Shaping a minibinder against a bacterial Roadblock/LAMTOR2 domain

The binder covered a surface of a bacterial Roadblock/LAMTOR2 domain-containing protein formed by a helix, the exposed edge of a beta sheet and the glycine-rich loop between them. All structures and effects described here were computed predictions of the interface, not measurements.

The target sequence was: MQKKLESLKKINGFLAAGLFSPDGELIVEVNVSQTMKLAEVGALANDVLLKSQEETDIMGVGRGSFIHIVAPKANILMRCLNENTDFHMSEAGRAHIHMMVVLEAEGNIALAKMQLEKVLLDLAADVR

The starting 63-residue minibinder was: MRDDDEVEISTEPIPGGRYRLRLRFTFADDPDAWLELSIEVPAAFPDSREGALRLARRLLGAR

The two are predicted to dock like this:
Amino acid sequence: MQKKLESLKKINGFLAAGLFSPDGELIVEVNVSQTMKLAEVGALANDVLLKSQEETDIMGVGRGSFIHIVAPKANILMRCLNENTDFHMSEAGRAHIHMMVVLEAEGNIALAKMQLEKVLLDLAADVR
Amino acid sequence: MRDDDEVEISTEPIPGGRYRLRLRFTFADDPDAWLELSIEVPAAFPDSREGALRLARRLLGAR
């Protein structure tokens, strides 16, 4: 798992990436920042993702699968694996994990989003 | 959340037949402070401004 995240370091402006459980627990981390506490950032981002998914379901637009939080100094991208699967599903070969990438404010967001999807799909083959 | 804080809500189509819900927060106490949340959703966005406002309140108040 961690080796597949290492490829993300090449993204311009990359600060960190991590895999998180649905409960927001950090599973795997690649972090090149000296000051970022990825477990804490991920827990907050996971809370935002879960609330967004819940509210988008209620709105009737389908469960949200990807969030992007933009702040003056950073970009946080988080995507849910198995976005169409109930979080309470425990059957073999299905997992609910979230992947987060954090970039500097001027980081390459488009590339990060593409690579996040690619890496997450590769990891889904390993988890299933 | 303060009475004079603002949330701008918009929706736009994105590639792959999906949509982006965007919430942009600004804060009356600090005009340089801002935060933006984008959520990608699979369906056409119905009239759900009230739902988006509910999400905004949860994000600002639920810690």

The binder's third strand paired with the target's sheet edge, from Ser65 to Val70, through backbone hydrogen bonds. The binder loop that followed lay against target Val61 and Gly62, and the binder's helix met the target helix at Val48, Lys51, Ser52, Glu54 and Glu55. Each new design was made from the best one so far, called the working design, and compared with it.

Replacing binder Ala43 with Arg was predicted to stabilize the complex. Alanine at this loop position already touched target Val61 and shared a backbone hydrogen bond with it. Arginine kept those interactions and added a hydrogen bond to the backbone of target Gly60. Exposed loop carbonyls suit a long side chain that donates hydrogen bonds, which probably explained the gain. Arg43 entered the working design.

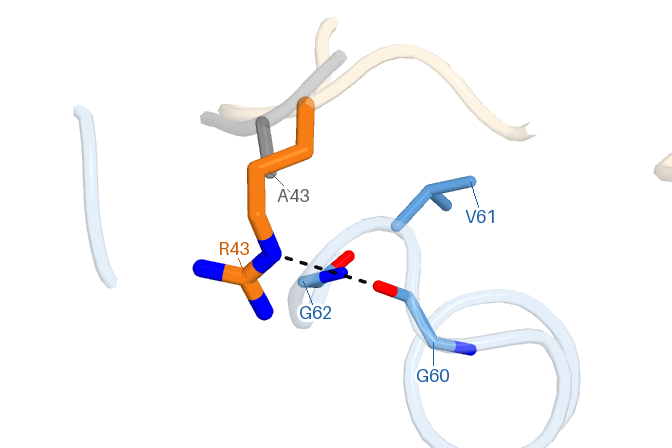
Ala43 to Arg is shown beside target Gly60, Val61 and Gly62, with the old side chain gray, the new one orange and target residues blue. Throughout, dashed lines are the polar contacts of just the one model drawn; only those that persist from model to model count as bonds in the text.

Phe45 to Tyr, in the same binder loop, left predicted stability about the same. Phenylalanine rested against target Met59 and Val61, whereas tyrosine kept only the Val61 contact. The added hydroxyl apparently found no useful partner, and phenylalanine stayed.

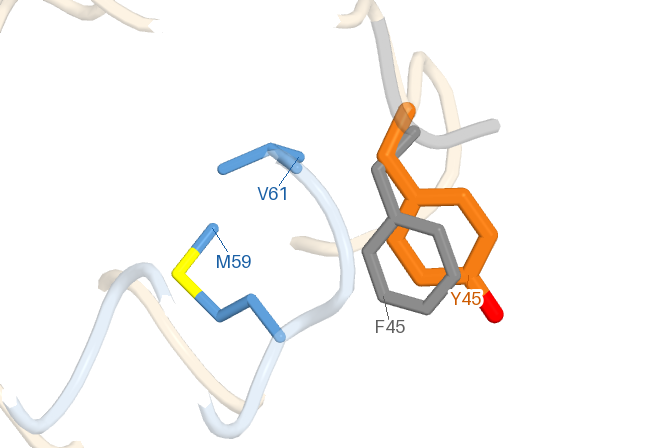
Phe45 to Tyr is shown with target Met59 and Val61.

In the binder's helix, Gly51 to Tyr was predicted to destabilize the complex. Glycine only grazed target Glu55 and Met59, while tyrosine pressed against Ile58 and Met59. The added contact did not explain the loss, although a large ring may have been hard to accommodate between the helices. The replacement was dropped.

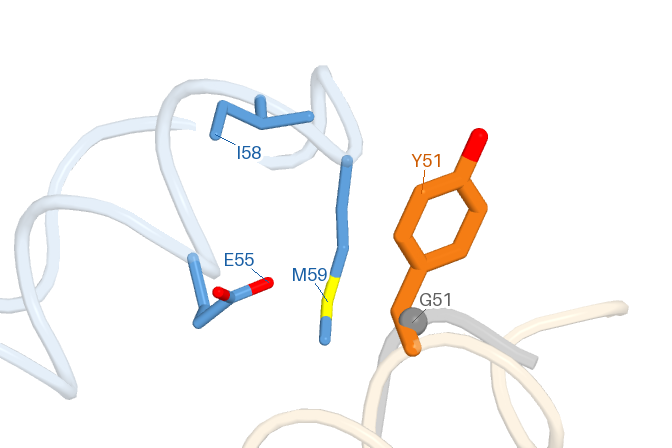
Gly51 to Tyr appears beside target Glu55, Ile58 and Met59.

The next design combined Ser38 to Lys, Glu40 to Ser, Leu55 to Asp and Arg58 to Met, and the modelled complex was less stable. On the binder's third strand, Lys38 and Ser40 maintained backbone pairing, but the salt bridges from Glu40 to target Arg79 and Lys113 disappeared. In the helix, Asp55 put a negative charge near target Glu55, where leucine had packed, and Met58 gave up arginine's salt bridges to target Glu54 and Glu55. Poorer charge matching was a likely cause, though no single replacement could be blamed. None was kept.

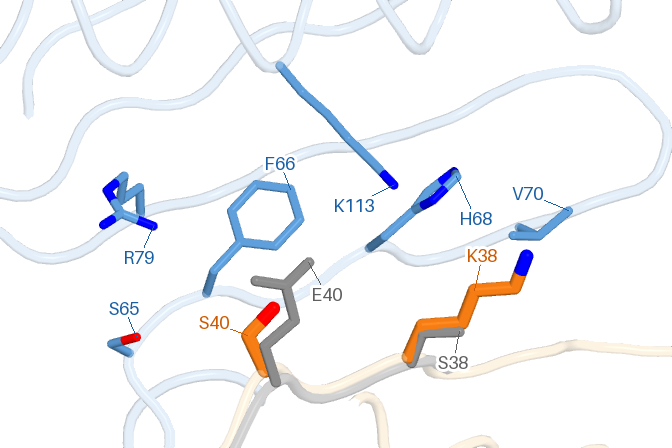
Glu40 to Ser and Ser38 to Lys are shown with target Phe66, His68, Val70, Arg79 and Lys113.

Leu35 to Met, Glu36 to Val, Leu37 to Val and Arg43 to Ile together made little difference to predicted stability. Along the binder strand, Met35 lost contact with target Ala71, Val36 preserved the pairing with Val70, and Val37 touched Ile69 instead of Val48 and Ile67. In the loop, Ile43 held on to target Val61 but lost the bond to Gly60. These positions seemed tolerant, though gains and losses could have cancelled. The working design was unchanged.

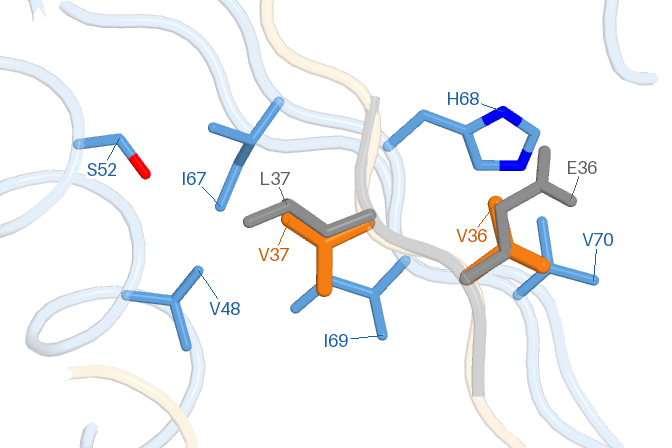
Leu37 to Val and Glu36 to Val appear with target Val48, Ile67, Ile69 and Val70.

On its own, binder Leu55 to Lys was predicted to destabilize the complex. Leucine had nestled against Lys51, Ser52 and Glu55 on the target helix. Lysine contacted target Met59 instead, and neighboring binder Arg54 lost its salt bridge to Glu55. Even charged side chains offer nonpolar stems, and covering them seemed to matter more here than adding a complementary charge. Leucine was retained.

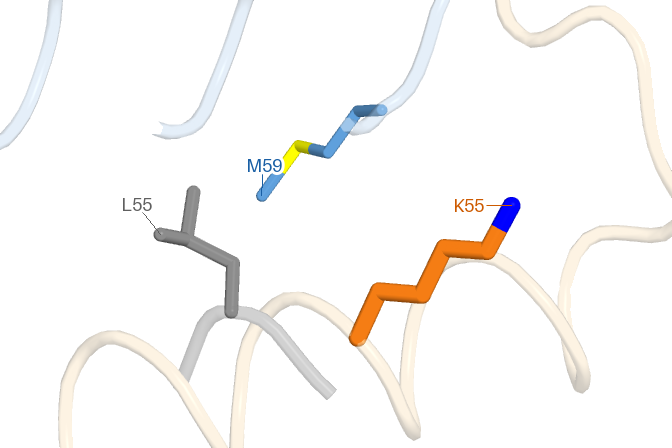
Leu55 to Lys is shown near target Met59, with the old binder laid onto the new pose.

A large predicted destabilization followed Leu35 to Phe, Glu36 to Asn, Val41 to Arg and Arg54 to Tyr. Previously, the strand residues Leu35 and Glu36 had met target Ile69 through Ala71, Val41 had sat against Thr56 and Val61, and the helix residue Arg54 had formed a salt bridge with Glu55. The new complex could not be modelled reliably, so its contacts were unknown. Forcing arginine into a small, largely nonpolar site was one possible cause. The design was set aside.

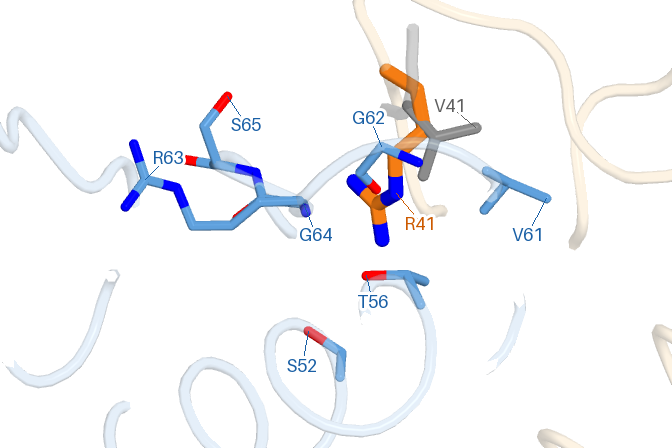
Val41 to Arg is shown near target Ser52, Thr56 and the stretch from Val61 to Ser65.

Shortening binder Leu59 to Ala destabilized the modelled complex. From the end of the helix, leucine had reached target Val48 and Lys51, which alanine scarcely met, and binder Arg58 also lost its packing against Lys51. The site appeared to need more nonpolar bulk than a methyl group, so alanine was not adopted.

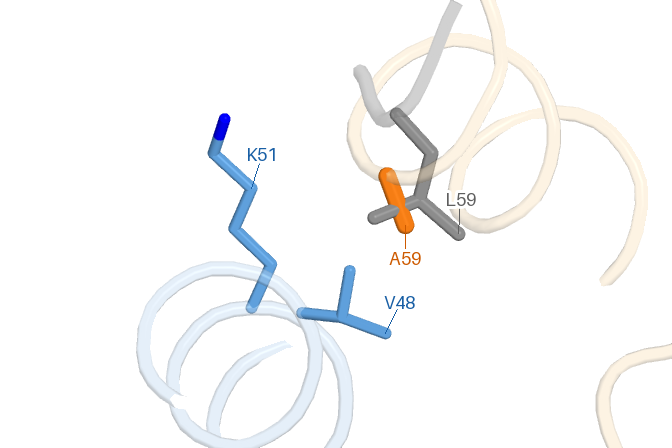
Leu59 to Ala appears opposite target Val48 and Lys51.

Ser38 to Thr with Arg58 to Glu was predicted to destabilize the complex. Threonine preserved the strand's backbone bond to target His68. Glutamate, however, exchanged the binder helix's salt bridges to target Glu54 and Glu55 for a like charge near Glu55. That reversal was the more plausible cause, although it was not tested alone. Both replacements were discarded.

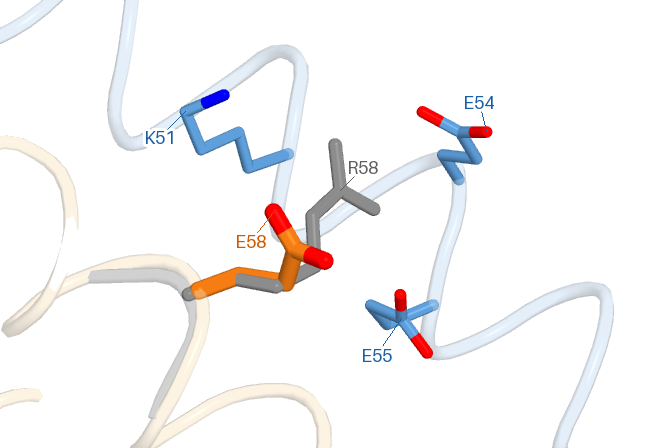
Arg58 to Glu is shown with target Lys51, Glu54 and Glu55.

Binder Ser48 to Val, near the start of the helix, was predicted to stabilize the complex greatly. Serine had brushed target Met59, and valine lightly touched both Met59 and Val61. Nearby, binder Pro42 gained contact with Val61, while Phe45 lost contact with Met59. These small shifts did not account for so large an effect, though a nonpolar side chain may have suited this hydrophobic patch or helped seat the preceding loop. Valine was carried forward.

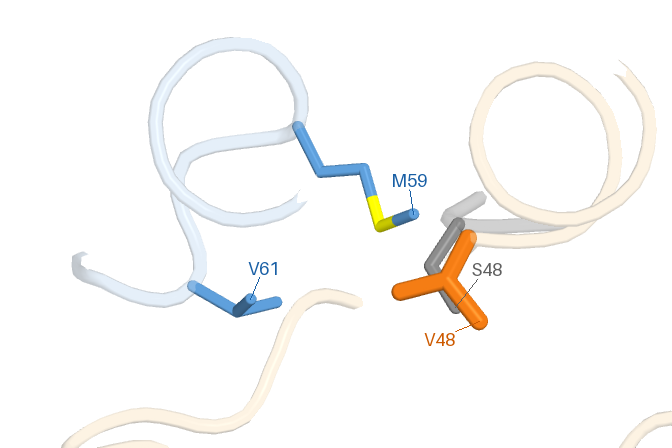
Binder Ser48 to Val appears beside target Met59 and Val61.

Predicted stability was essentially unchanged by Asp3 to Pro with Phe25 to Ile. Neither binder position, one in the opening loop and one in the second strand, made steady contact with the target before or after. Minor packing shifts elsewhere brought no net benefit, and the pair was not kept.

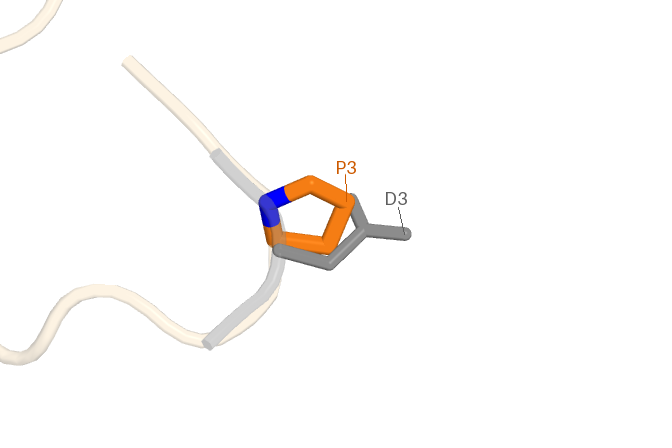
Asp3 to Pro is shown with no target residue close enough to draw.

Pro42 to Val with Arg58 to Ser strongly destabilized the predicted complex. In the binder loop, valine made a backbone hydrogen bond to target Val61 but gave up proline's packing against Val61 and Gly62. In the helix, the short, neutral serine lost the salt bridges to target Glu54 and Glu55. Weakening separate parts of the interface at once may have made the loss so large. The working design stood.

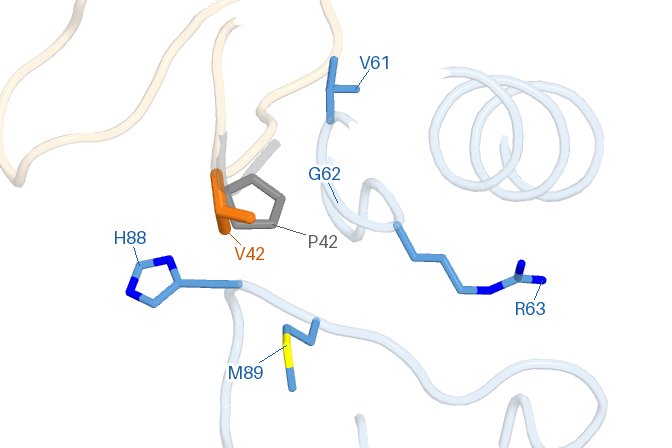
Pro42 to Val is shown with target Val61, Gly62, Arg63, His88 and Met89.

Glu36 to Leu with Pro42 to Met was predicted to destabilize the complex. Leucine reproduced glutamate's contacts with target Val70, while methionine touched Gly62 and traded packing against Val61 for a backbone hydrogen bond. The contacts offered no clear explanation, but proline's rigid ring may have held the binder loop in a useful shape. Neither replacement was retained.

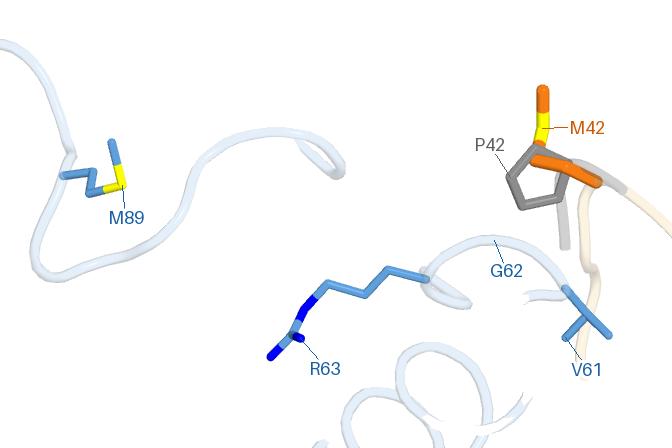
Pro42 to Met appears with target Val61, Gly62, Arg63 and Met89.

Together, Arg18 to Leu, Asp32 to Ala, Glu36 to Ile and Leu59 to Val stabilized the modelled complex. Leu18, on the binder's second strand, removed a positive charge from near target Arg79 and Lys113. Ala32 brought a loop into light contact with target Pro72, and Ile36 kept the strand's contacts with Val70. Val59 lost target Lys51 but, unlike alanine earlier, still packed against target Val48, while binder Arg58 gained a hydrogen bond involving the backbone with Lys51. Relief of repulsion and isoleucine's preference for strands could both have helped, but their shares were not separable. All four replacements joined the working design.

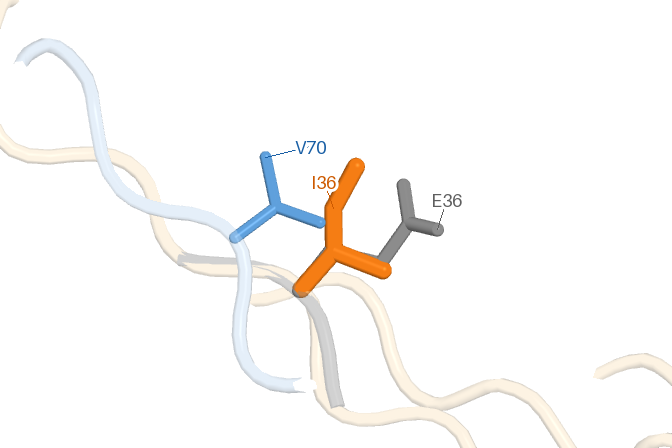
Glu36 to Ile is shown against target Val70.

Ile9 to Val had no appreciable effect on predicted stability. Neither side chain engaged the target from this position on the binder's first strand, and isoleucine remained.

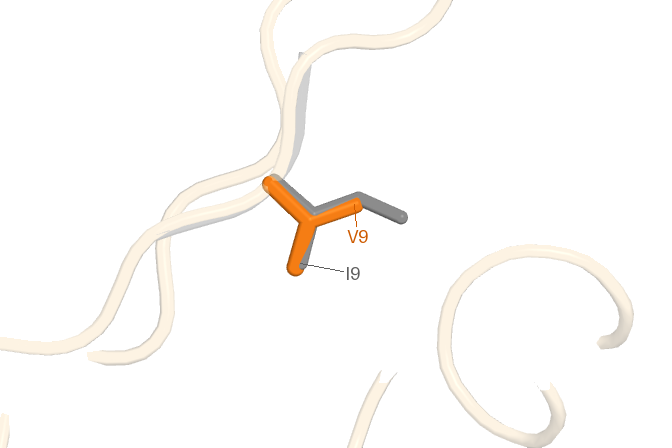
Ile9 to Val is shown with no target residue near enough to include.

With Gly16 to Asp, the modelled complex was about as stable as before. This binder loop position had no lasting target contact with either residue, so the new charge presumably had little to act on. Glycine stayed.

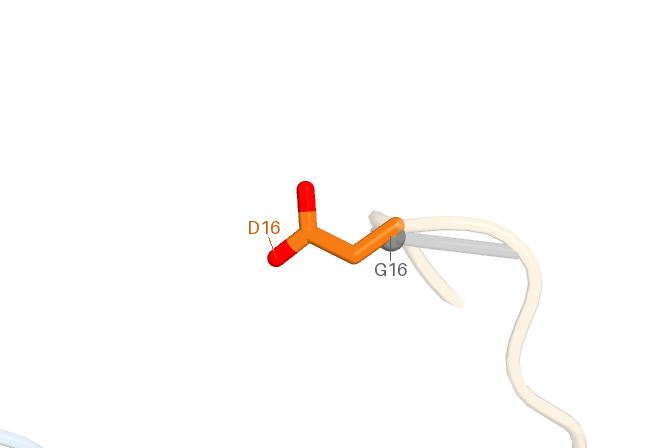
Gly16 to Asp appears without target residues, none being close enough to draw.

The combination of Ala32 to Val, Leu37 to Ile, Ala52 to Asp and Arg58 to Gln was predicted to destabilize the complex severely. Val32 lost the loop's light touch on target Pro72, and Ile37 shifted along the strand from Ile67 to Ile69. In the binder helix, Gln58 lost the salt bridges to target Glu54 and Glu55, and Asp52 placed a charge beside target Met59, which lost its packing with binder Leu21 and Val48. Both the missing charge pairs and the disturbed hydrophobic patch may have contributed. The design was rejected.

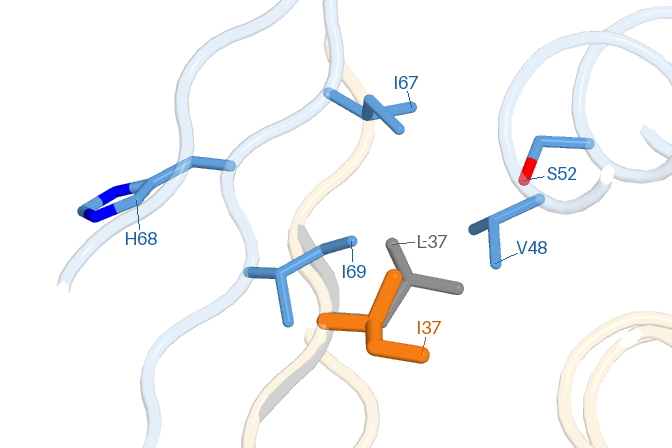
Leu37 to Ile is shown among target Val48, Ser52, Ile67, His68 and Ile69.

Phe25 to Ile with Phe45 to Arg was predicted to stabilize the complex. Binder position 25 still made no steady target contact. In the loop, Phe45 had by now only skimmed target Met59, Gly60 and Val61, whereas arginine lay firmly against Gly60 and Val61. This closer fit was the likelier source of the gain, since Ile25 had appeared in a neutral design, but neither replacement was tested alone. Both were kept.

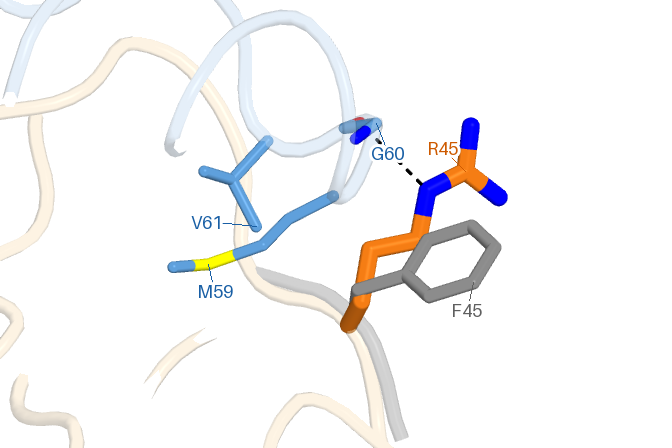
Phe45 to Arg appears beside target Met59, Gly60 and Val61.

This design was the best overall, with a confidently modelled interface and a complex predicted to be far more stable than the starting one. It carried Arg18 to Leu, Phe25 to Ile, Asp32 to Ala, Glu36 to Ile, Ala43 to Arg, Phe45 to Arg, Ser48 to Val and Leu59 to Val.

Its sequence was: MRDDDEVEISTEPIPGGLYRLRLRITFADDPAAWLILSIEVPRARPDVREGALRLARRVLGAR

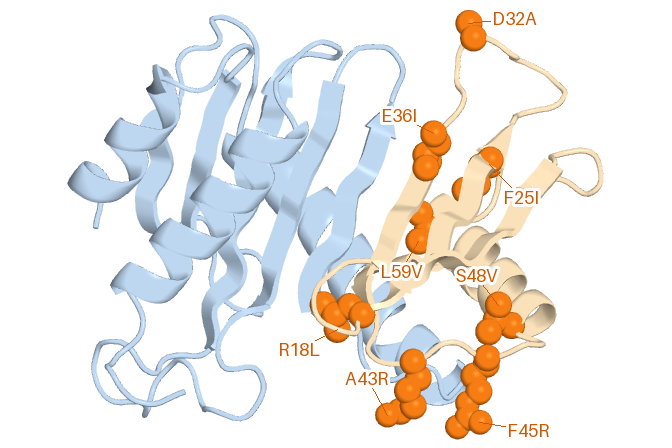
The whole final complex is shown with the target pale blue, the binder pale orange and the side chains that differ from the start as orange spheres.

Against this target, the predictions favored a binder strand paired with the sheet edge, bearing nonpolar side chains at positions 35, 37, 39 and 41 and an acidic Glu40 facing target Arg79 and Lys113. Binder position 36 maintained its pairing with several different side chains. Over the target's glycine-rich loop, the favored binder had proline at 42 and arginines at 43 and 45, while valine at 48, beside target Met59, gave the largest predicted gain.

Along the binder helix, the predictions favored leucine at 55, a nonpolar residue larger than alanine at 59, and arginines at 54 and 58 facing the target's acidic Glu54 and Glu55 patch. Every design that replaced Pro42 or Arg58 fared worse, though always alongside other replacements. The predictions argued against a bulky ring at binder position 51 and a charge at 55 and, less directly, against charges at 41 or 52 and like charges opposite the target's acidic and basic patches.